# Nanobody variants against a campanulid longin domain-containing protein

The target is a longin domain-containing protein from campanulids, possibly a single domain of it.

Target sequence: MVKLTIVGRVSDGLPLAKGPRYVDEENHNFAIYKQQGEFILQEISREALPPLRMIIRVDHHCLSYMVENGICFITLCDSSYPRKLAFHYLQDLQKEFEKFERSLIDKITKPYSFVKFGNSVFEVI

Starting nanobody, numbered sequentially along the chain: QVQLVESGGRLVQTGGSLRLSCAASGDTSILGEMGWFRQAPGKEREFVAAIYLSSGIEYYADSVAGRFTISRDNAKNTVALQMNSLKPEDTAIYYCAARPKDSRRFKYGYWGQGTQVTVSS

Predicted starting complex, target first:
Amino acid sequence: MVKLTIVGRVSDGLPLAKGPRYVDEENHNFAIYKQQGEFILQEISREALPPLRMIIRVDHHCLSYMVENGICFITLCDSSYPRKLAFHYLQDLQKEFEKFERSLIDKITKPYSFVKFGNSVFEVI
Amino acid sequence: QVQLVESGGRLVQTGGSLRLSCAASGDTSILGEMGWFRQAPGKEREFVAAIYLSSGIEYYADSVAGRFTISRDNAKNTVALQMNSLKPEDTAIYYCAARPKDSRRFKYGYWGQGTQVTVSS
Repeated sequence: MVKLTIVGRVSDGLPLAKGPRYVDEENHNFAIYKQQGEFILQEISREALPPLRMIIRVDHHCLSYMVENGICFITLCDSSYPRKLAFHYLQDLQKEFEKFERSLIDKITKPYSFVKFGNSVFEVI
Repeated sequence: QVQLVESGGRLVQTGGSLRLSCAASGDTSILGEMGWFRQAPGKEREFVAAIYLSSGIEYYADSVAGRFTISRDNAKNTVALQMNSLKPEDTAIYYCAARPKDSRRFKYGYWGQGTQVTVSS
């Protein structure tokens, strides 16, 4: 089961969007998942982690990430979640992200403020 | 200043398991991460797995995820690579590698001499 997804800008490590969009700030586990995803985004931005497809194990969860055109797609799943499904989901997210104008993305300066992407993509999930 | 010594490489059958170990010595307090790379004949060295020594966060190349598990013992300054479901394409020299805390590049400065793993059909 996918627990959290973060889309972030690699150049400065800024998280642009997250899903699912339901009541996440009130859940203690969600706060931990968010912190783990943000850590990975920062490590990619620092070039300490490579811009490749990678599997990260933290406690009883796995994070999968991929990087394309300076944008990082990270998803946190149960350890039993199939890795091929996680990457397929990330590839689908990347295809949806490419539909937005780069100039719109470049103007974003506040964390998690790319609400157009979250509303159009994560509302179905 | 930091020395890495691998052990455990040998011949195993397809589908078999093998555990590699790497011991670090010298000025080990500067290390932030240890991991494994491998190089098959005629190929470039490739990343396999690594672990952050302080947090215990593990990360894996896609090709080995789910089959290999990295672990650490900070008291002994060792990391291990448990390799399960081995395939002939896992045949390579496996190198232990390490880098300092807060390294900014995916670039390892400390290397072992390597240990040969051969997976036969």

All structures and binding outcomes described here come from computation, not from measurement.

## 1. I57P and F106L

In the starting design, the first parent, CDR2 residue I57 rests against target F39 and V58. CDR3 residue F106 makes a backbone hydrogen bond with target E47 and lies against A48 and P50.

With both mutated, predicted affinity falls sharply. The model finds no reliable placement for the binder, so there are no new contacts to read. Proline may distort the CDR2 backbone and leucine offers less surface than a ring, but this variant cannot separate the effects.

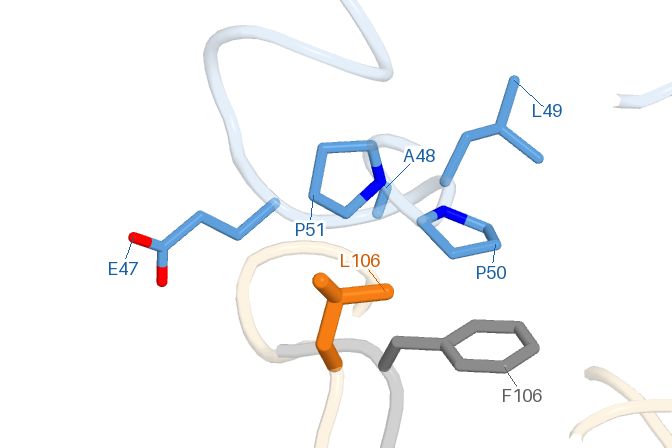
F106L beside target E47, A48, L49 and P50, with the old side chain gray, the new one orange and target residues blue. Throughout, dashed lines are the polar contacts of just the one model drawn; the text follows the consensus of the predictions, so the two can differ.

## 2. Y52W

The parent's Y52, in CDR2, hydrogen-bonds to target E43. Replacing it with tryptophan is predicted to be neutral, and the parent stays.

W52 gives up that bond and leans on target F39, while binder I57 loses contact with target V58. The new aromatic contact may offset the losses, or the hydrogen bond may be worth little.

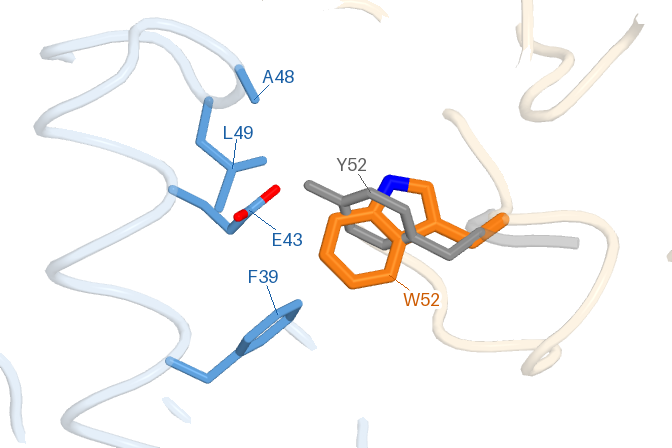
Y52W with target F39, E43, A48 and L49.

## 3. S103Y

S103, in CDR3, bonds through its backbone to target R46. With tyrosine here, predicted affinity is essentially unchanged, and the mutation is not kept.

Y103 makes the same backbone bond and adds nothing. The side chain probably matters little because it does not reach the target.

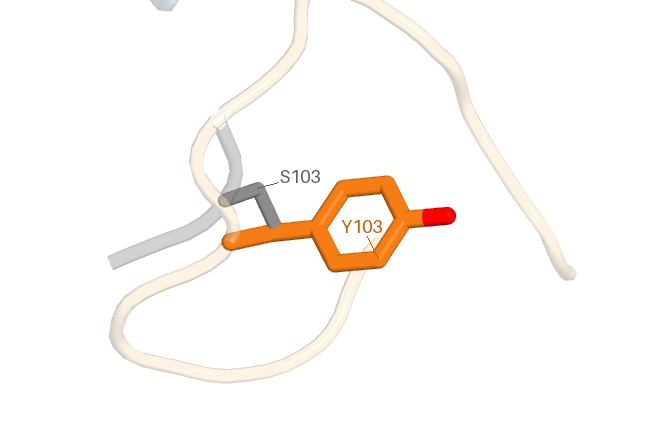
S103Y, with no target residue near enough to be drawn.

## 4. F106L

This variant changes only binder F106, which bonds to the backbone of target E47 and covers A48 and P50. The mutation is computed to be unfavorable.

The binding mode again becomes uncertain. Leucine is hydrophobic too, so this target loop probably needs the broad, flat face of a ring. The loss is smaller than in variant 1, suggesting that I57P did additional harm there.

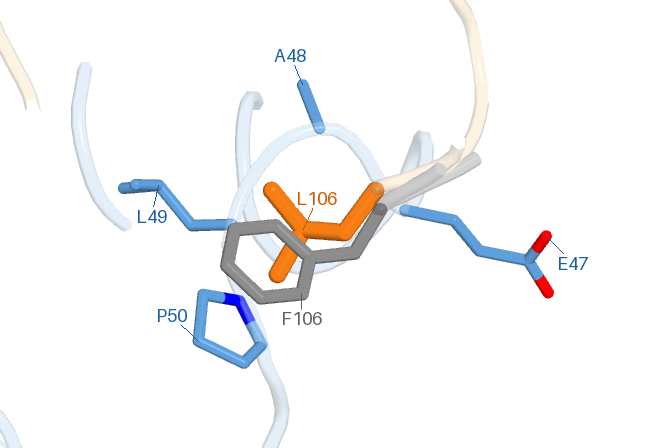
F106L with target E47, A48, L49 and P50.

## 5. R104L and F106L

CDR3 residue R104 only grazes target R46, E47 and A48, while F106 lies on A48 and P50. When both become leucine, the modelled interface deteriorates severely.

No dependable complex emerges. The result is worse than F106L alone, so R104L appears to add a cost in this background, though the arginine's faint contacts do not explain why.

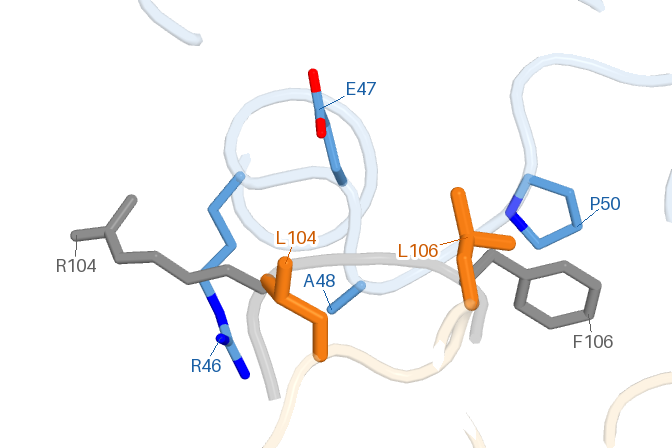
F106L and R104L with target R46, E47, A48 and P50.

## 6. Y59Q and R104E

Y59, in CDR2, sits against target L49, M54 and I56, and binder R104 lies at the fringe of target residues 46 to 48. Predicted affinity is lower for the double mutant, so the starting design remains the parent.

The binder's position is again unresolved. Glutamine is a poor chemical match for a hydrophobic patch, but the charge reversal at 104 could also contribute.

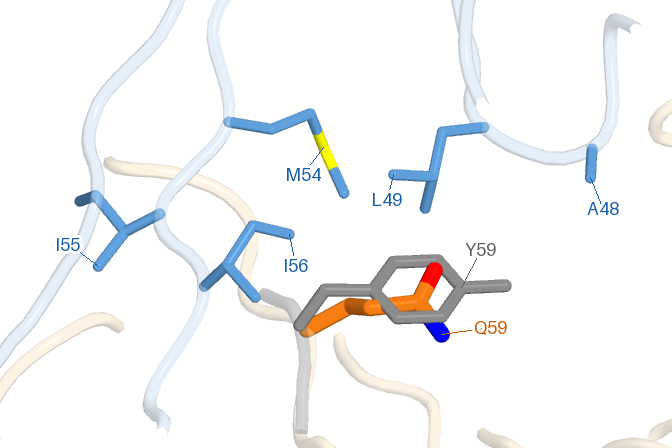
Y59Q with target A48, L49, M54, I55 and I56.

## 7. R99M

In CDR3, R99 donates a hydrogen bond to the backbone of target A48. Methionine at this position is predicted to be deleterious.

M99 merely brushes A48. Binder F106 gains contact with target E47 and L49, which does not compensate. The likely cost is the lost bond, since methionine has no donor to offer a backbone carbonyl.

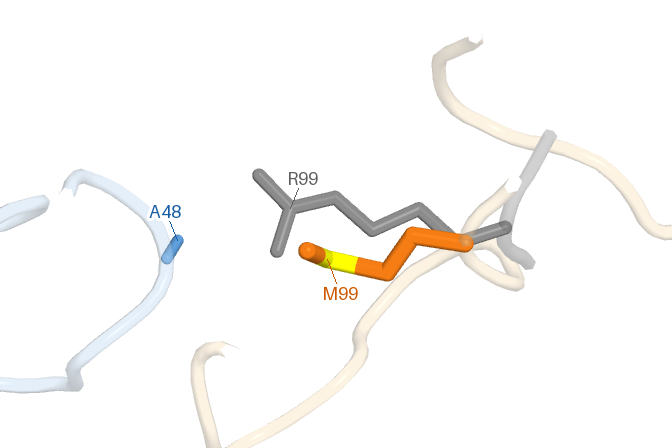
R99M with target A48.

## 8. F106W

Binder F106, which covers target A48 and P50 and bonds to the E47 backbone, becomes tryptophan. Predicted affinity rises, and this variant becomes the parent.

W106 keeps those interactions and also reaches target L49 and M54. In the framework, A65 gains a backbone hydrogen bond to target R83. The larger ring probably buries more of the hydrophobic loop, consistent with the loss seen for leucine.

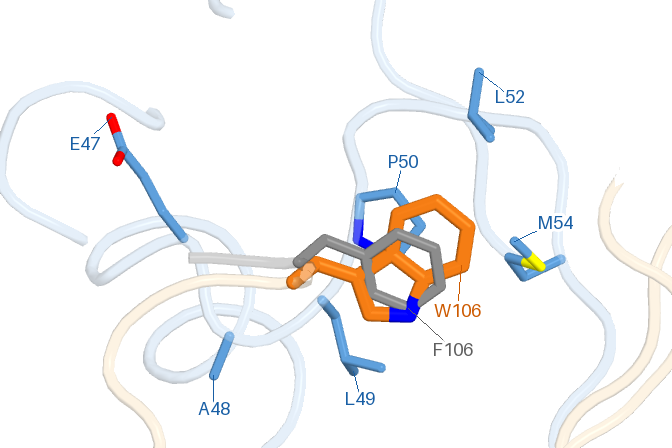
F106W with target E47, A48, L49, P50, L52 and M54.

## 9. R105S and W106H

CDR3 residue R105 lightly touches target E47 and A48, and W106 spans A48, L49, P50 and M54. This pair of mutations is computed to be strongly unfavorable.

S105 makes only glancing contact. H106 keeps the backbone bond and adds another hydrogen bond to target E47, but no longer reaches L49 or M54. Binder E58 also loses its packing against target R57. A smaller, polar ring plausibly suits this surface poorly, although R105S may share the blame.

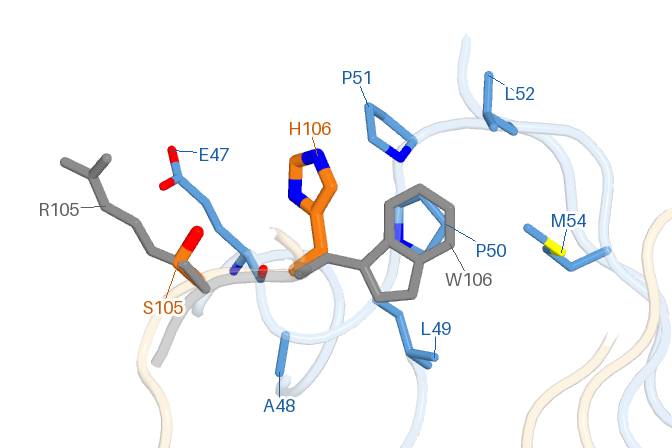
W106H and R105S with target E47, A48, L49, P50 and M54.

## 10. Y52D

Binder Y52, the hydrogen-bond partner of target E43, becomes aspartate. The modelled interface improves, and the new parent carries Y52D and F106W.

D52 has no persistent target contact, but the interface shifts around it. Framework D62 gains a backbone hydrogen bond and packing with target R53, and binder Y59 gains contact with target M54. Binder R99 and S103 lose their bonds to target A48 and R46, and binder Y60 loses contact with target R57. The benefit therefore seems indirect: removing a bulky ring, which tryptophan did not do, may let the nanobody settle differently.

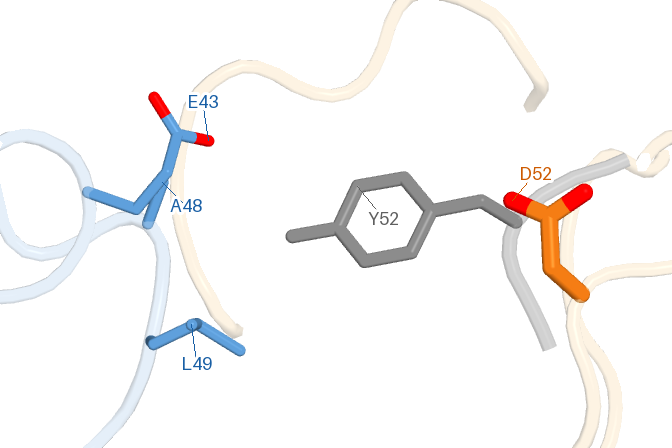
Y52D with target E43, A48 and L49.

## 11. I57L

Binder I57, which now rests on target V58, is exchanged for leucine. Predicted affinity falls, and isoleucine stays.

L57 still contacts V58, and binder R99 even regains its bond to target A48, so the contacts do not explain the loss. One possibility is that a β-branched residue better supports the extended backbone beside the target strand.

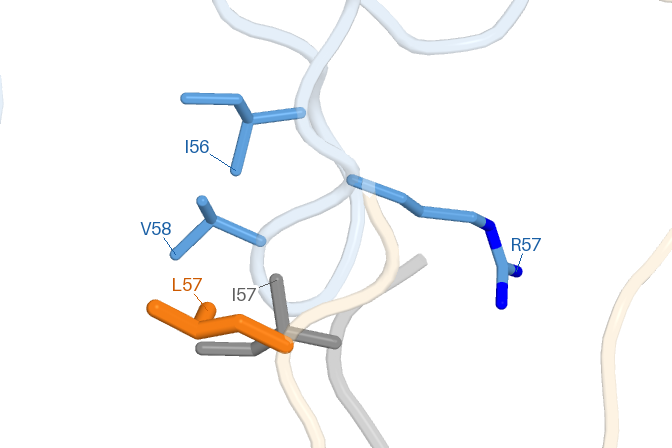
I57L with target I56, R57 and V58.

## 12. E58N and R104K

CDR2 residue E58 engages target R57 through backbone hydrogen bonding, packing and a salt bridge. In this parent, R104 bonds through its backbone to target R46, with their positive charges close together. The double mutant has much lower predicted affinity.

N58 retains only the backbone bond, and K104 only skims target R46, E47 and A48. Losing the salt bridge is the likeliest cause, as asparagine is shorter and uncharged, but neither mutation is tested alone.

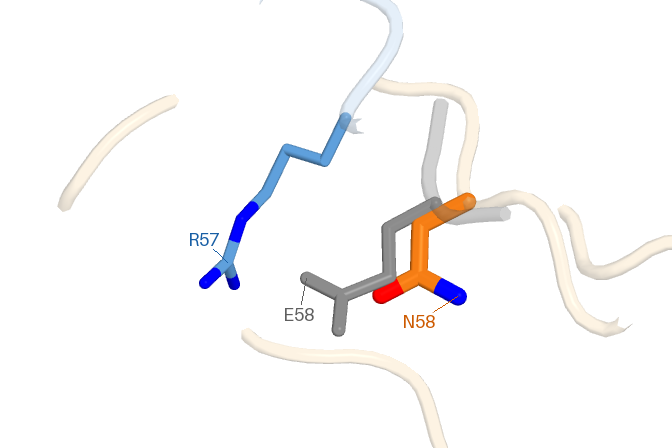
E58N with target R57.

## 13. R104T and R105K

Binder R104 has its backbone bond to target R46 and a like charge nearby, while R105 now forms a salt bridge with target E47. Together, the mutations are predicted to be beneficial, and both join Y52D and F106W in the parent.

T104 has only slight contact with R46 and A48. K105 keeps the salt bridge and adds a hydrogen bond to the R46 backbone, while binder Y59 loses contact with target M54. Relief of charge repulsion and the new bond could each help, and their shares are unknown.

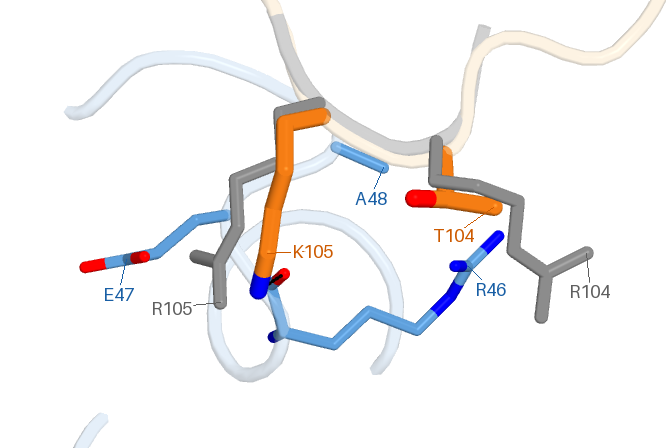
R105K and R104T with target R46, E47 and A48.

## 14. I57T

Threonine replaces binder I57, the residue lying against target V58. Predicted affinity holds about level, and the parent is retained.

T57 only grazes target I56, R57 and V58, so close hydrophobic contact seems dispensable here. Threonine is β-branched like isoleucine and unlike leucine, supporting the idea that shape matters more.

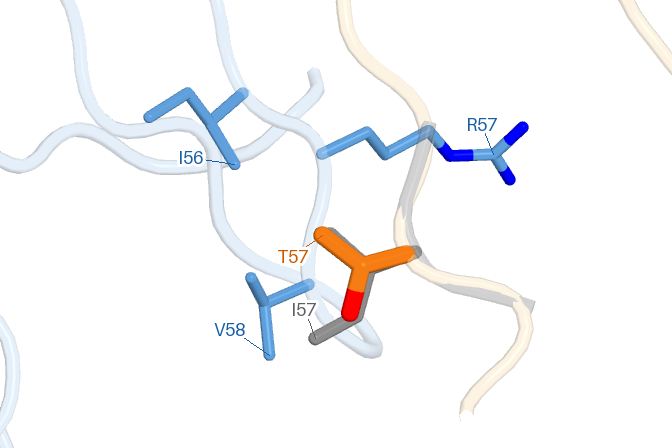
I57T with target I56, R57 and V58.

## 15. I57T and K107I

Binder I57 contacts target V58, whereas CDR3 residue K107 has no lasting target contact. Mutating both lowers predicted affinity, and neither change is adopted.

T57 behaves as before, and I107 also stays clear of the target. Since I57T alone is neutral, K107I is the probable cause. Contacts offer no explanation, though an effect on CDR3 conformation is possible.

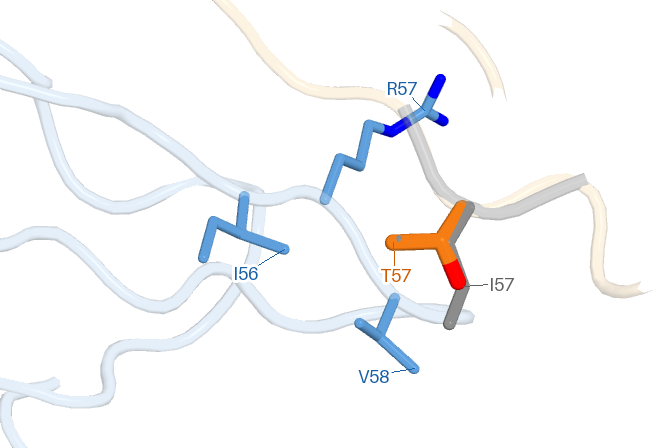
I57T with target I56, R57 and V58.

## 16. T104Y and W106F

Binder T104 sits at the edge of target R46 and A48. W106 bonds to the target E47 backbone and covers A48, L49 and P50. With these two mutations, the modelled interface deteriorates greatly.

Y104 makes no closer contact than threonine. F106 keeps the backbone bond but covers only P50, and binder Y59 regains contact with target M54. The smaller ring is a likely cause, given variant 8, although T104Y may contribute.

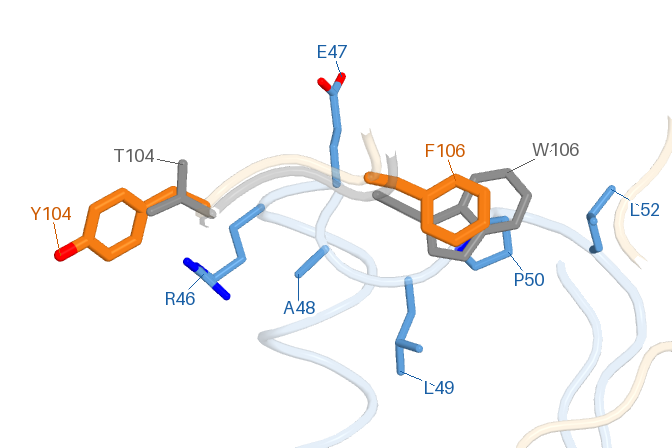
W106F and T104Y with target R46, E47, A48, L49 and P50.

## The resulting design

Variant 13 is the best overall, carrying Y52D, R104T, R105K and F106W. Its predicted affinity is far higher than that of the starting design, and its interface is modelled with confidence.

Final sequence: QVQLVESGGRLVQTGGSLRLSCAASGDTSILGEMGWFRQAPGKEREFVAAIDLSSGIEYYADSVAGRFTISRDNAKNTVALQMNSLKPEDTAIYYCAARPKDSTKWKYGYWGQGTQVTVSS

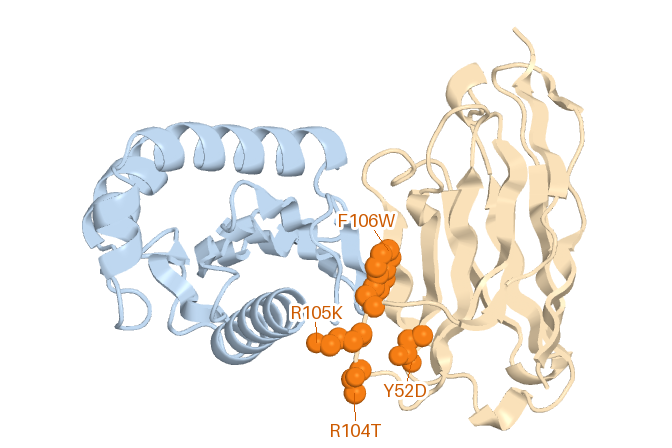
The final complex, with the target pale blue, the binder pale orange and the side chains that differ from the start as orange spheres.

## What the predictions favor

The target loop from E47 to P50 favors a large aromatic residue at binder position 106. Tryptophan does best, leucine does poorly, and histidine loses in its one pairing. Beside it, the predictions favor K105, which engages target E47 and R46, together with a small, neutral T104.

Along the target strand from M54 to V58, binder E58 and Y60 make backbone bonds to R57 and I55. Paired mutations suggest keeping an acid at 58 for target R57 and an aromatic at 59 for target L49 and I56. Position 57 favors a β-branched side chain, and aspartate outperforms the aromatics at 52. The framework also contributes, though it is never varied: F47 meets target M54, D62 meets R53 and F87, and A65 meets I55 and R83.

The predictions argue against leucine or proline at 57, methionine at 99 and isoleucine at 107, with the proline and isoleucine seen only in combinations. Most clearly, they argue against shrinking the ring at 106.